Mutating a nanobody against a Legionella sensor kinase

The target, a Legionella sensory box histidine kinase/response regulator, possibly just one domain of it: MTAKLRILIVEDNAIAAKVLRNHCLKAGFAVDHATGAKAALKFLLQKHYRLILMDLGLADGDGRTLTQWIRGEKNLNQSTAIIVISAHMDETLKHACLAAGANEVLVKPVSRIILDKLLRDSQ

The starting nanobody: QVQLVESGGGLVQPRGSLRLSCAASGFTFSDYIMSWYRQAPGKEREMVSTINFKGNITNYSDSVKGRFTISRDNAKNTVYLHMNSLKPEDTAVYYCNAFDGVTNPWGQGTQVTVSS

The predicted pose of the binder on its target:
Amino acid sequence: MTAKLRILIVEDNAIAAKVLRNHCLKAGFAVDHATGAKAALKFLLQKHYRLILMDLGLADGDGRTLTQWIRGEKNLNQSTAIIVISAHMDETLKHACLAAGANEVLVKPVSRIILDKLLRDSQ
Amino acid sequence: QVQLVESGGGLVQPRGSLRLSCAASGFTFSDYIMSWYRQAPGKEREMVSTINFKGNITNYSDSVKGRFTISRDNAKNTVYLHMNSLKPEDTAVYYCNAFDGVTNPWGQGTQVTVSS
């Protein structure tokens, strides 16, 4: 029996975070939830994650700034997969997120089918 | 007003040692991770070392590991970089950086020159 892989959810909306967490738990992952960018930084310094689900608009900051830091600093999560989730998406915003170091960008609301595929691919 | 002021740079011979300091003001120092970066002429800025809030977790780039030591004194709002066994390729402007997950201030830099 192997230890569960861990997902970090960075999301300030409690309902959205609960939905994501429940899906991740059902798929067999351990989950940490950060309500903002400052809380996320504390988790990232302490633990390695298989996947980071990064809301772009956070009450205390911009998920792109945190994404850039993760990629630009030597840390436990420098290479961790980062999926940005955004309420709005155009090609300019998508390019900016990828340039910041995100692996993929998804538009809210993320369908159950898309989320389930993401989680299967992360096992 | 947020400020990061580096000091301690200068000219040093190969295999010599140097200590850089970065004095911080205008924010709660203990809420920030601190980093040193450097930029050599014609090259991109690169991370040198990072230290967490309490100073108990440190990281180093491969090029400096074993030679450089980062430390912080939260009572004095200061981060240090002790550089030993200096090489000509360590010649660069060294920058202090702070990050709390939201803001990412930078210092103005201090020149380190290792003679060949």

The site combined a hydrophobic helical patch (Leu41, Leu45, Leu66, Trp69) with charged neighbors, including Lys38 and the loop residues Asp60, Glu73 and Lys74. The nanobody's Ile33, Phe53 and Phe99 covered the patch, while its framework met Glu73 and Lys74. Numbering runs sequentially along each chain, without an antibody scheme, and mutations always refer to the nanobody. Every structure and binding outcome here was computed, and none was measured.

Our model estimated that Ile33Val, in CDR1, left binding about the same. Isoleucine had packed against the target's Trp69, and valine reached Leu45 as well. The slightly smaller hydrophobic side chain seemed an even trade, and the starting design remained the running best.

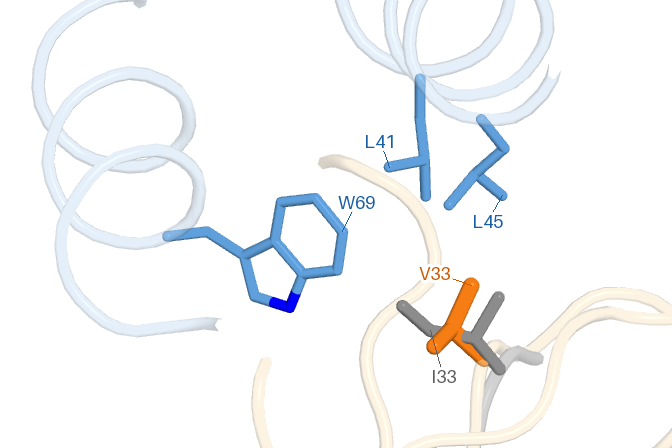
Ile33Val near the target's Leu41, Leu45 and Trp69, with the old side chain gray, the new one orange and target residues blue. Here and below, any dashes link polar atoms that lie close in one sampled model; the text follows the consensus of the predictions, so the two can differ.

Owing to Asp100Asn and Val102Ile, both in CDR3, the modelled complex weakened. Neutral Asn100 lost the salt bridge to the target's Lys38, while Ile102 kept valine's contacts with Lys38 and Asp60. The target's Glu73 also traded a hydrogen bond from the nanobody's Tyr37 for one from the Met47 backbone. The lost charge was a plausible cause, though not an isolated one, and both mutations were dropped.

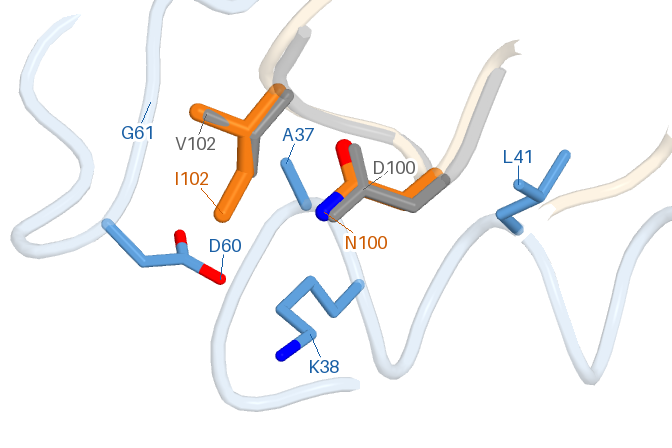
Asp100Asn and Val102Ile by the target's Lys38, Leu41 and Asp60.

For Asn59Asp, in CDR2, the model expected binding to hold. Asparagine had only grazed the target's Lys74, whereas aspartate formed a salt bridge with it. However, the nanobody's Asp62 lost its own bridge to that lysine, so the exchange probably cancelled out. Asn59 stayed.

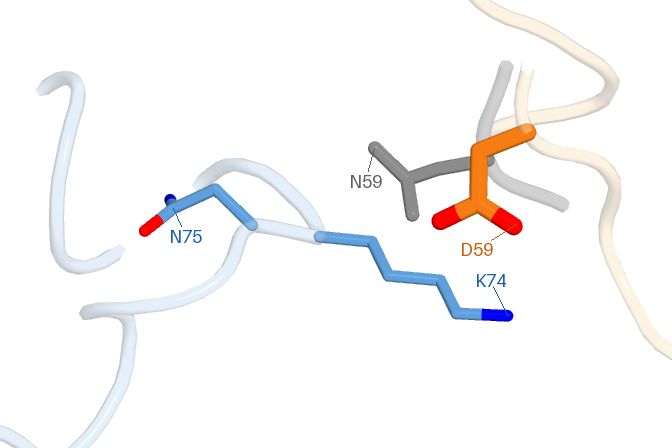
Asn59Asp beside the target's Lys74 and Asn75.

Applied to the running best, Gly101Tyr strongly disfavored predicted binding. This CDR3 glycine had lain lightly against the target's Ala37 and Leu41, and with tyrosine the model could not place the nanobody reliably. The ring may have lacked room, or the loop may have needed glycine's flexibility. Glycine was retained.

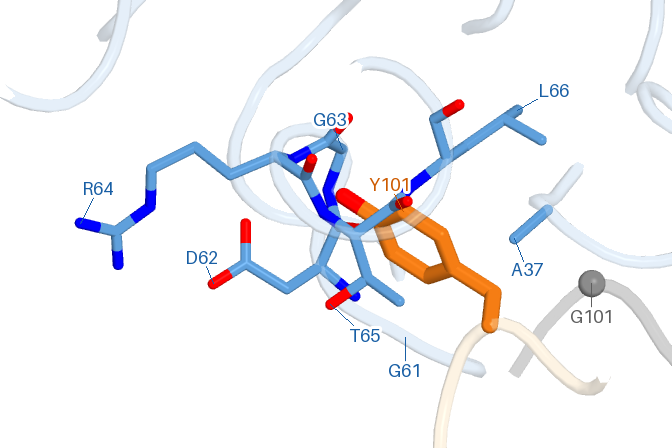
Gly101Tyr laid onto the earlier pose, near the target's Ala37, Thr65 and Leu66.

Our model estimated that Ile33Thr greatly diminished binding. Isoleucine's contact with the target's Trp69 gave way to an uncertain binding arrangement, and the mutation was discarded. Threonine is shaped much like the tolerated valine, which suggested that its polar hydroxyl was unwelcome on this greasy surface.

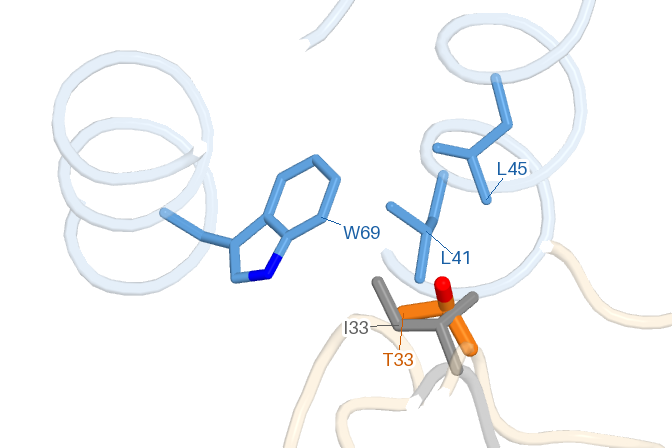
Ile33Thr facing the target's Leu41, Leu45 and Trp69.

Owing to Asn104Arg, in CDR3, the modelled complex strengthened. Asparagine had made no consistent contact, but the long, positively charged arginine formed a salt bridge with the target's Glu73. That added pairing likely explained the gain, and this variant became the running best.

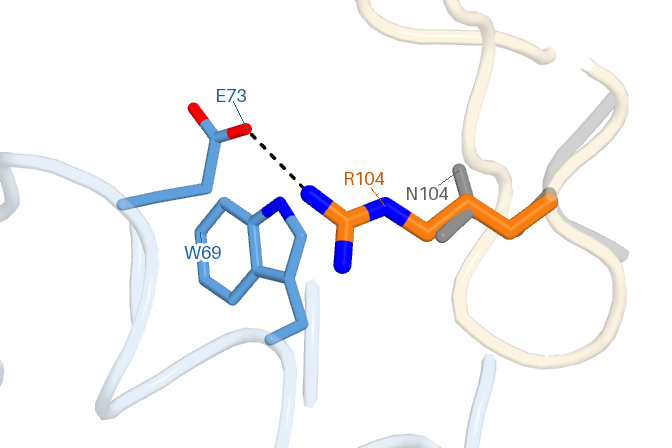
Asn104Arg near the target's Trp69 and Glu73.

For Asp100Glu, the model expected binding to fall sharply. Aspartate had paired with the target's Lys38, yet glutamate, with the same charge and one more methylene, yielded no dependable complex. Length and geometry apparently mattered along with charge, so Asp100 stayed.

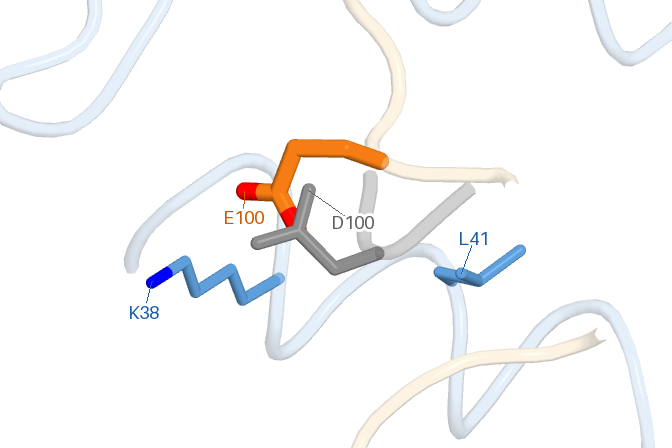
Asp100Glu laid onto the earlier pose, beside the target's Lys38 and Leu41.

Applied to the running best, Gly101Arg with Arg104Val heavily disfavored predicted binding and left the nanobody's placement unresolved. The pair put a large side chain where glycine had skimmed the target's Ala37, Leu41 and Leu66, and removed the charge that paired with Glu73. Either could have done harm, and neither was kept.

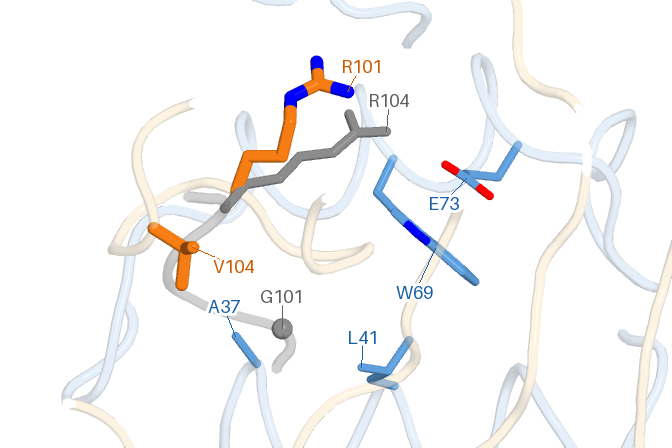
Gly101Arg and Arg104Val laid onto the earlier pose, with the target's Ala37, Leu41, Trp69 and Glu73.

Our model estimated that Val102Tyr cut binding substantially. Valine had nestled against the target's Lys38, Asp60 and Gly61. Tyrosine touched Ala37 and hydrogen-bonded to Asp60, but gave up Lys38 and Gly61. The new bond apparently could not make up for a poorer fit, and valine remained.

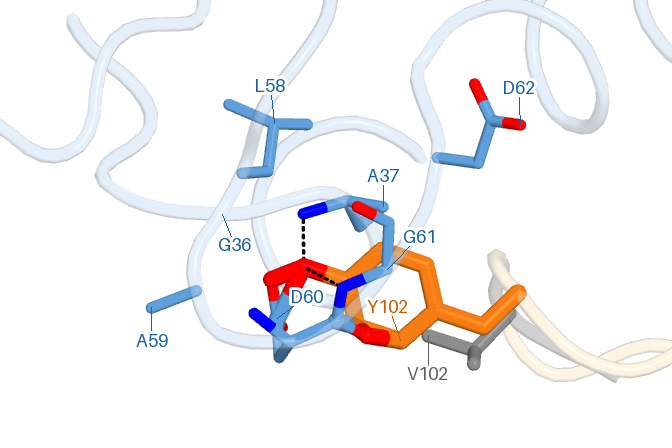
Val102Tyr among the target's Ala37, Asp60 and Gly61.

Owing to Phe99Trp and Arg104Asn, the modelled complex weakened severely, with no trustworthy arrangement. Phenylalanine had sat against the target's Leu41, Thr65, Leu66 and Trp69, and arginine had bridged to Glu73. Because the starting design had managed with Asn104, the bulkier tryptophan was the likelier problem, although it was not tried alone. Both were set aside.

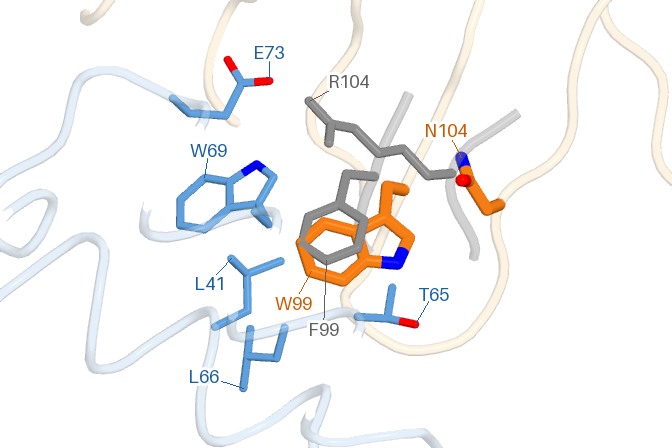
Phe99Trp and Arg104Asn near the target's Leu41, Thr65, Leu66, Trp69 and Glu73.

For Phe99Ile, the model expected binding to drop steeply. It found no convincing way to dock the variant, so Phe99 stayed. Isoleucine is hydrophobic too, but its branched shape probably could not replace a flat ring between the target's leucines and Trp69.

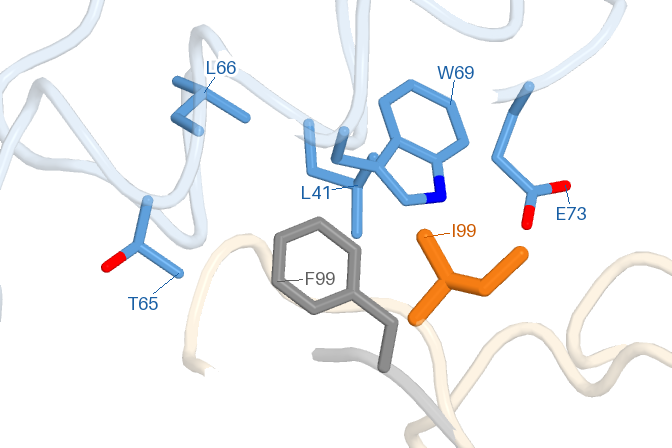
Phe99Ile laid onto the earlier pose, amid the target's Leu41, Thr65, Leu66 and Trp69.

Applied to the running best, Ile33Val with Asn52Asp favored predicted binding. Position 33 shifted its contact from the target's Trp69 to Leu45, and Asp52 in CDR2 brushed Leu45 where asparagine had had no lasting partner. These small changes did not explain the gain. Valine alone had been neutral in an earlier background, but aspartate was not added alone, so the credit went to the pair, which entered the running best.

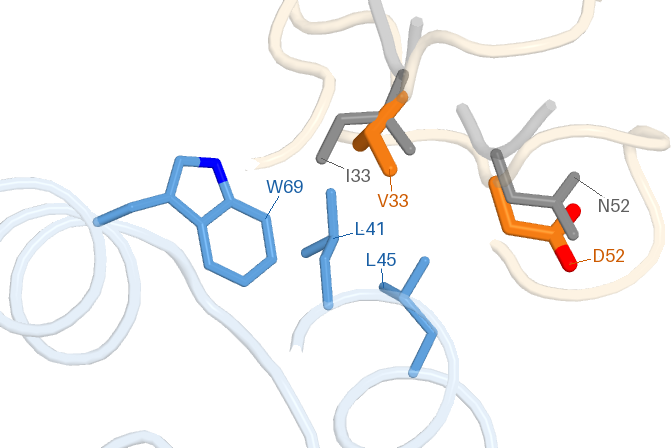
Ile33Val and Asn52Asp by the target's Leu41, Leu45 and Trp69.

Our model estimated that Ser35Asn with Arg104His greatly reduced binding. Both original residues had held the target's Glu73, Ser35 from CDR1 by a hydrogen bond and Arg104 by a salt bridge. Asparagine is bulkier than serine, and histidine is shorter than arginine and mostly neutral, so either may have upset that network. The variant had no reliable docking position and was dropped.

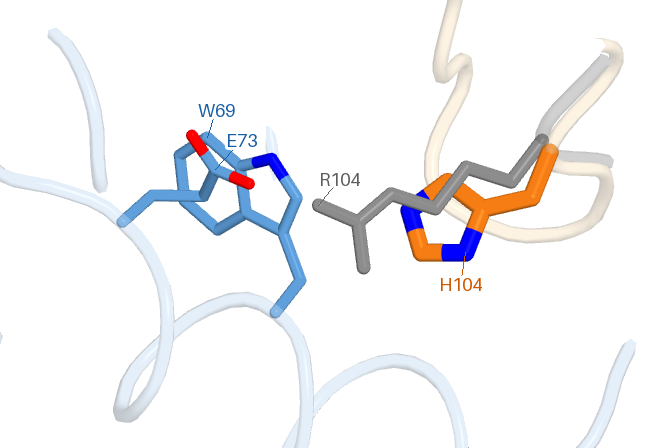
Arg104His near the target's Trp69 and Glu73.

Owing to Thr50Asn, in CDR2, the modelled complex strengthened greatly. Threonine had hydrogen-bonded to the target's Glu73. Asparagine kept that bond and added one to the backbone of Lys74, while the nanobody's Val33 picked up Trp69. An amide can both donate and accept hydrogen bonds, which probably suited it to spanning this loop. The variant became the running best.

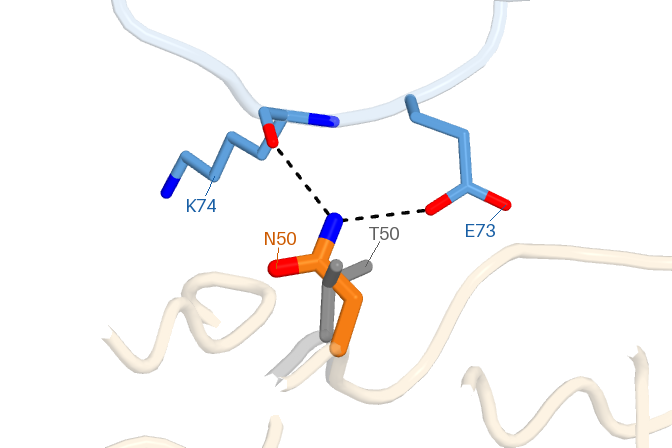
Thr50Asn against the target's Glu73 and Lys74.

For Asn97Arg with Asp100His, the model expected binding to fall a long way. Asn97 in CDR3 had only just reached the target's Glu73, and Asp100 had paired with Lys38. The variant's placement was too uncertain to show new contacts. Losing the aspartate fitted the earlier setbacks there, but arginine might also have crowded the interface. Neither was carried forward.

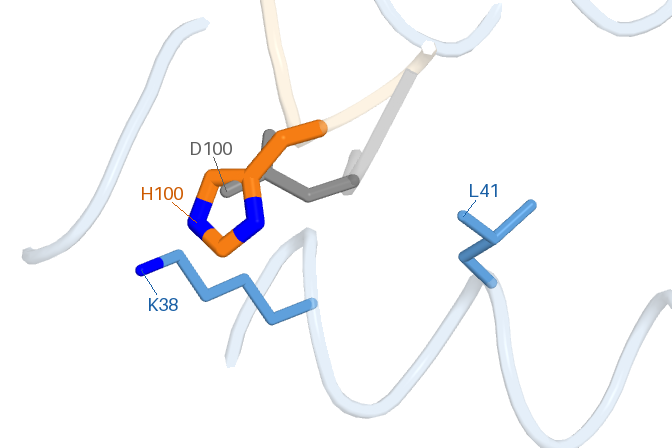
Asp100His laid onto the earlier pose, beside the target's Lys38 and Leu41.

Applied to the running best, Phe99Tyr disfavored predicted binding. Tyrosine kept phenylalanine's contacts with the target's Leu41, Thr65, Leu66 and Trp69, and the nanobody's Met47 gained one with Glu73. The contacts therefore did not account for the decline, though burying a hydroxyl in a largely hydrophobic pocket may have been costly. Phenylalanine was kept.

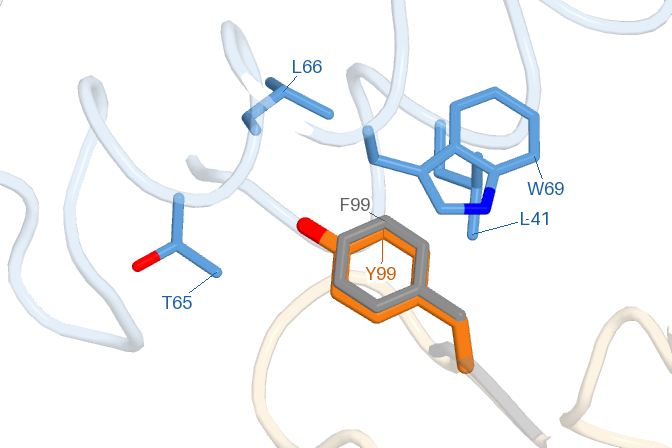
Phe99Tyr among the target's Leu41, Thr65, Leu66 and Trp69.

Our model estimated that Asp52Ser made little difference to binding. Serine, like aspartate, made only glancing contact with the target's Leu45, suggesting that a negative charge was not essential here. The running best kept Asp52.

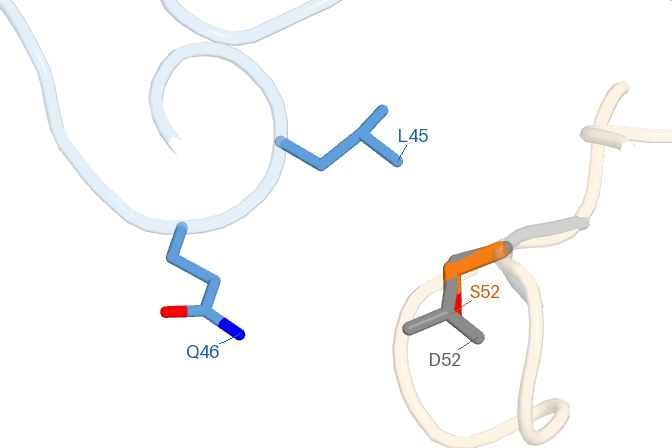
Asp52Ser near the target's Leu45 and Gln46.

The best design overall carried Ile33Val, Thr50Asn, Asn52Asp and Asn104Arg. It had a confidently modelled interface and was predicted to bind far better than the starting nanobody.

Its sequence: QVQLVESGGGLVQPRGSLRLSCAASGFTFSDYVMSWYRQAPGKEREMVSNIDFKGNITNYSDSVKGRFTISRDNAKNTVYLHMNSLKPEDTAVYYCNAFDGVTRPWGQGTQVTVSS

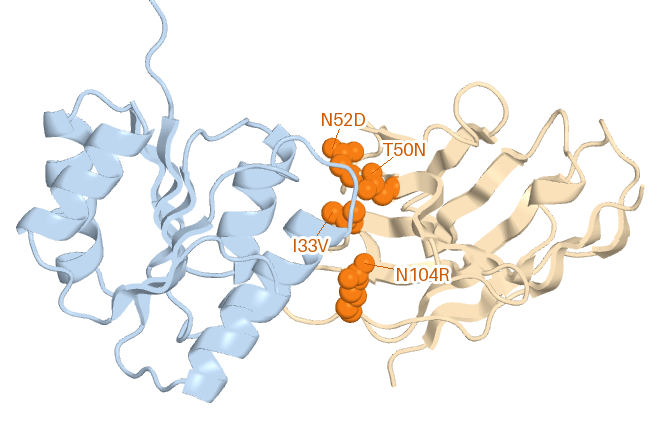
The final complex, with the target pale blue, the nanobody pale orange and side chains that differ from the start as orange spheres.

For the target's hydrophobic patch, the predictions favored phenylalanine at nanobody position 99 and valine or isoleucine at 33, with the unvaried Phe53 alongside. Around the target's Glu73 and Lys74 they favored a polar network: Asn50 spanning the loop and Arg104 supplying positive charge, supported by Ser35, Tyr37, Asn59 and Asp62. Near the target's Lys38, they favored the short acid Asp100, followed by Gly101 and a compact Val102.

The predictions argued against adding hydroxyls at 33 or 99, replacing the ring at 99, lengthening or neutralizing Asp100, and putting large side chains at 101 or 102. They also gave no reward for a salt bridge that merely displaced another, favoring instead new polar contacts that left the existing ones in place.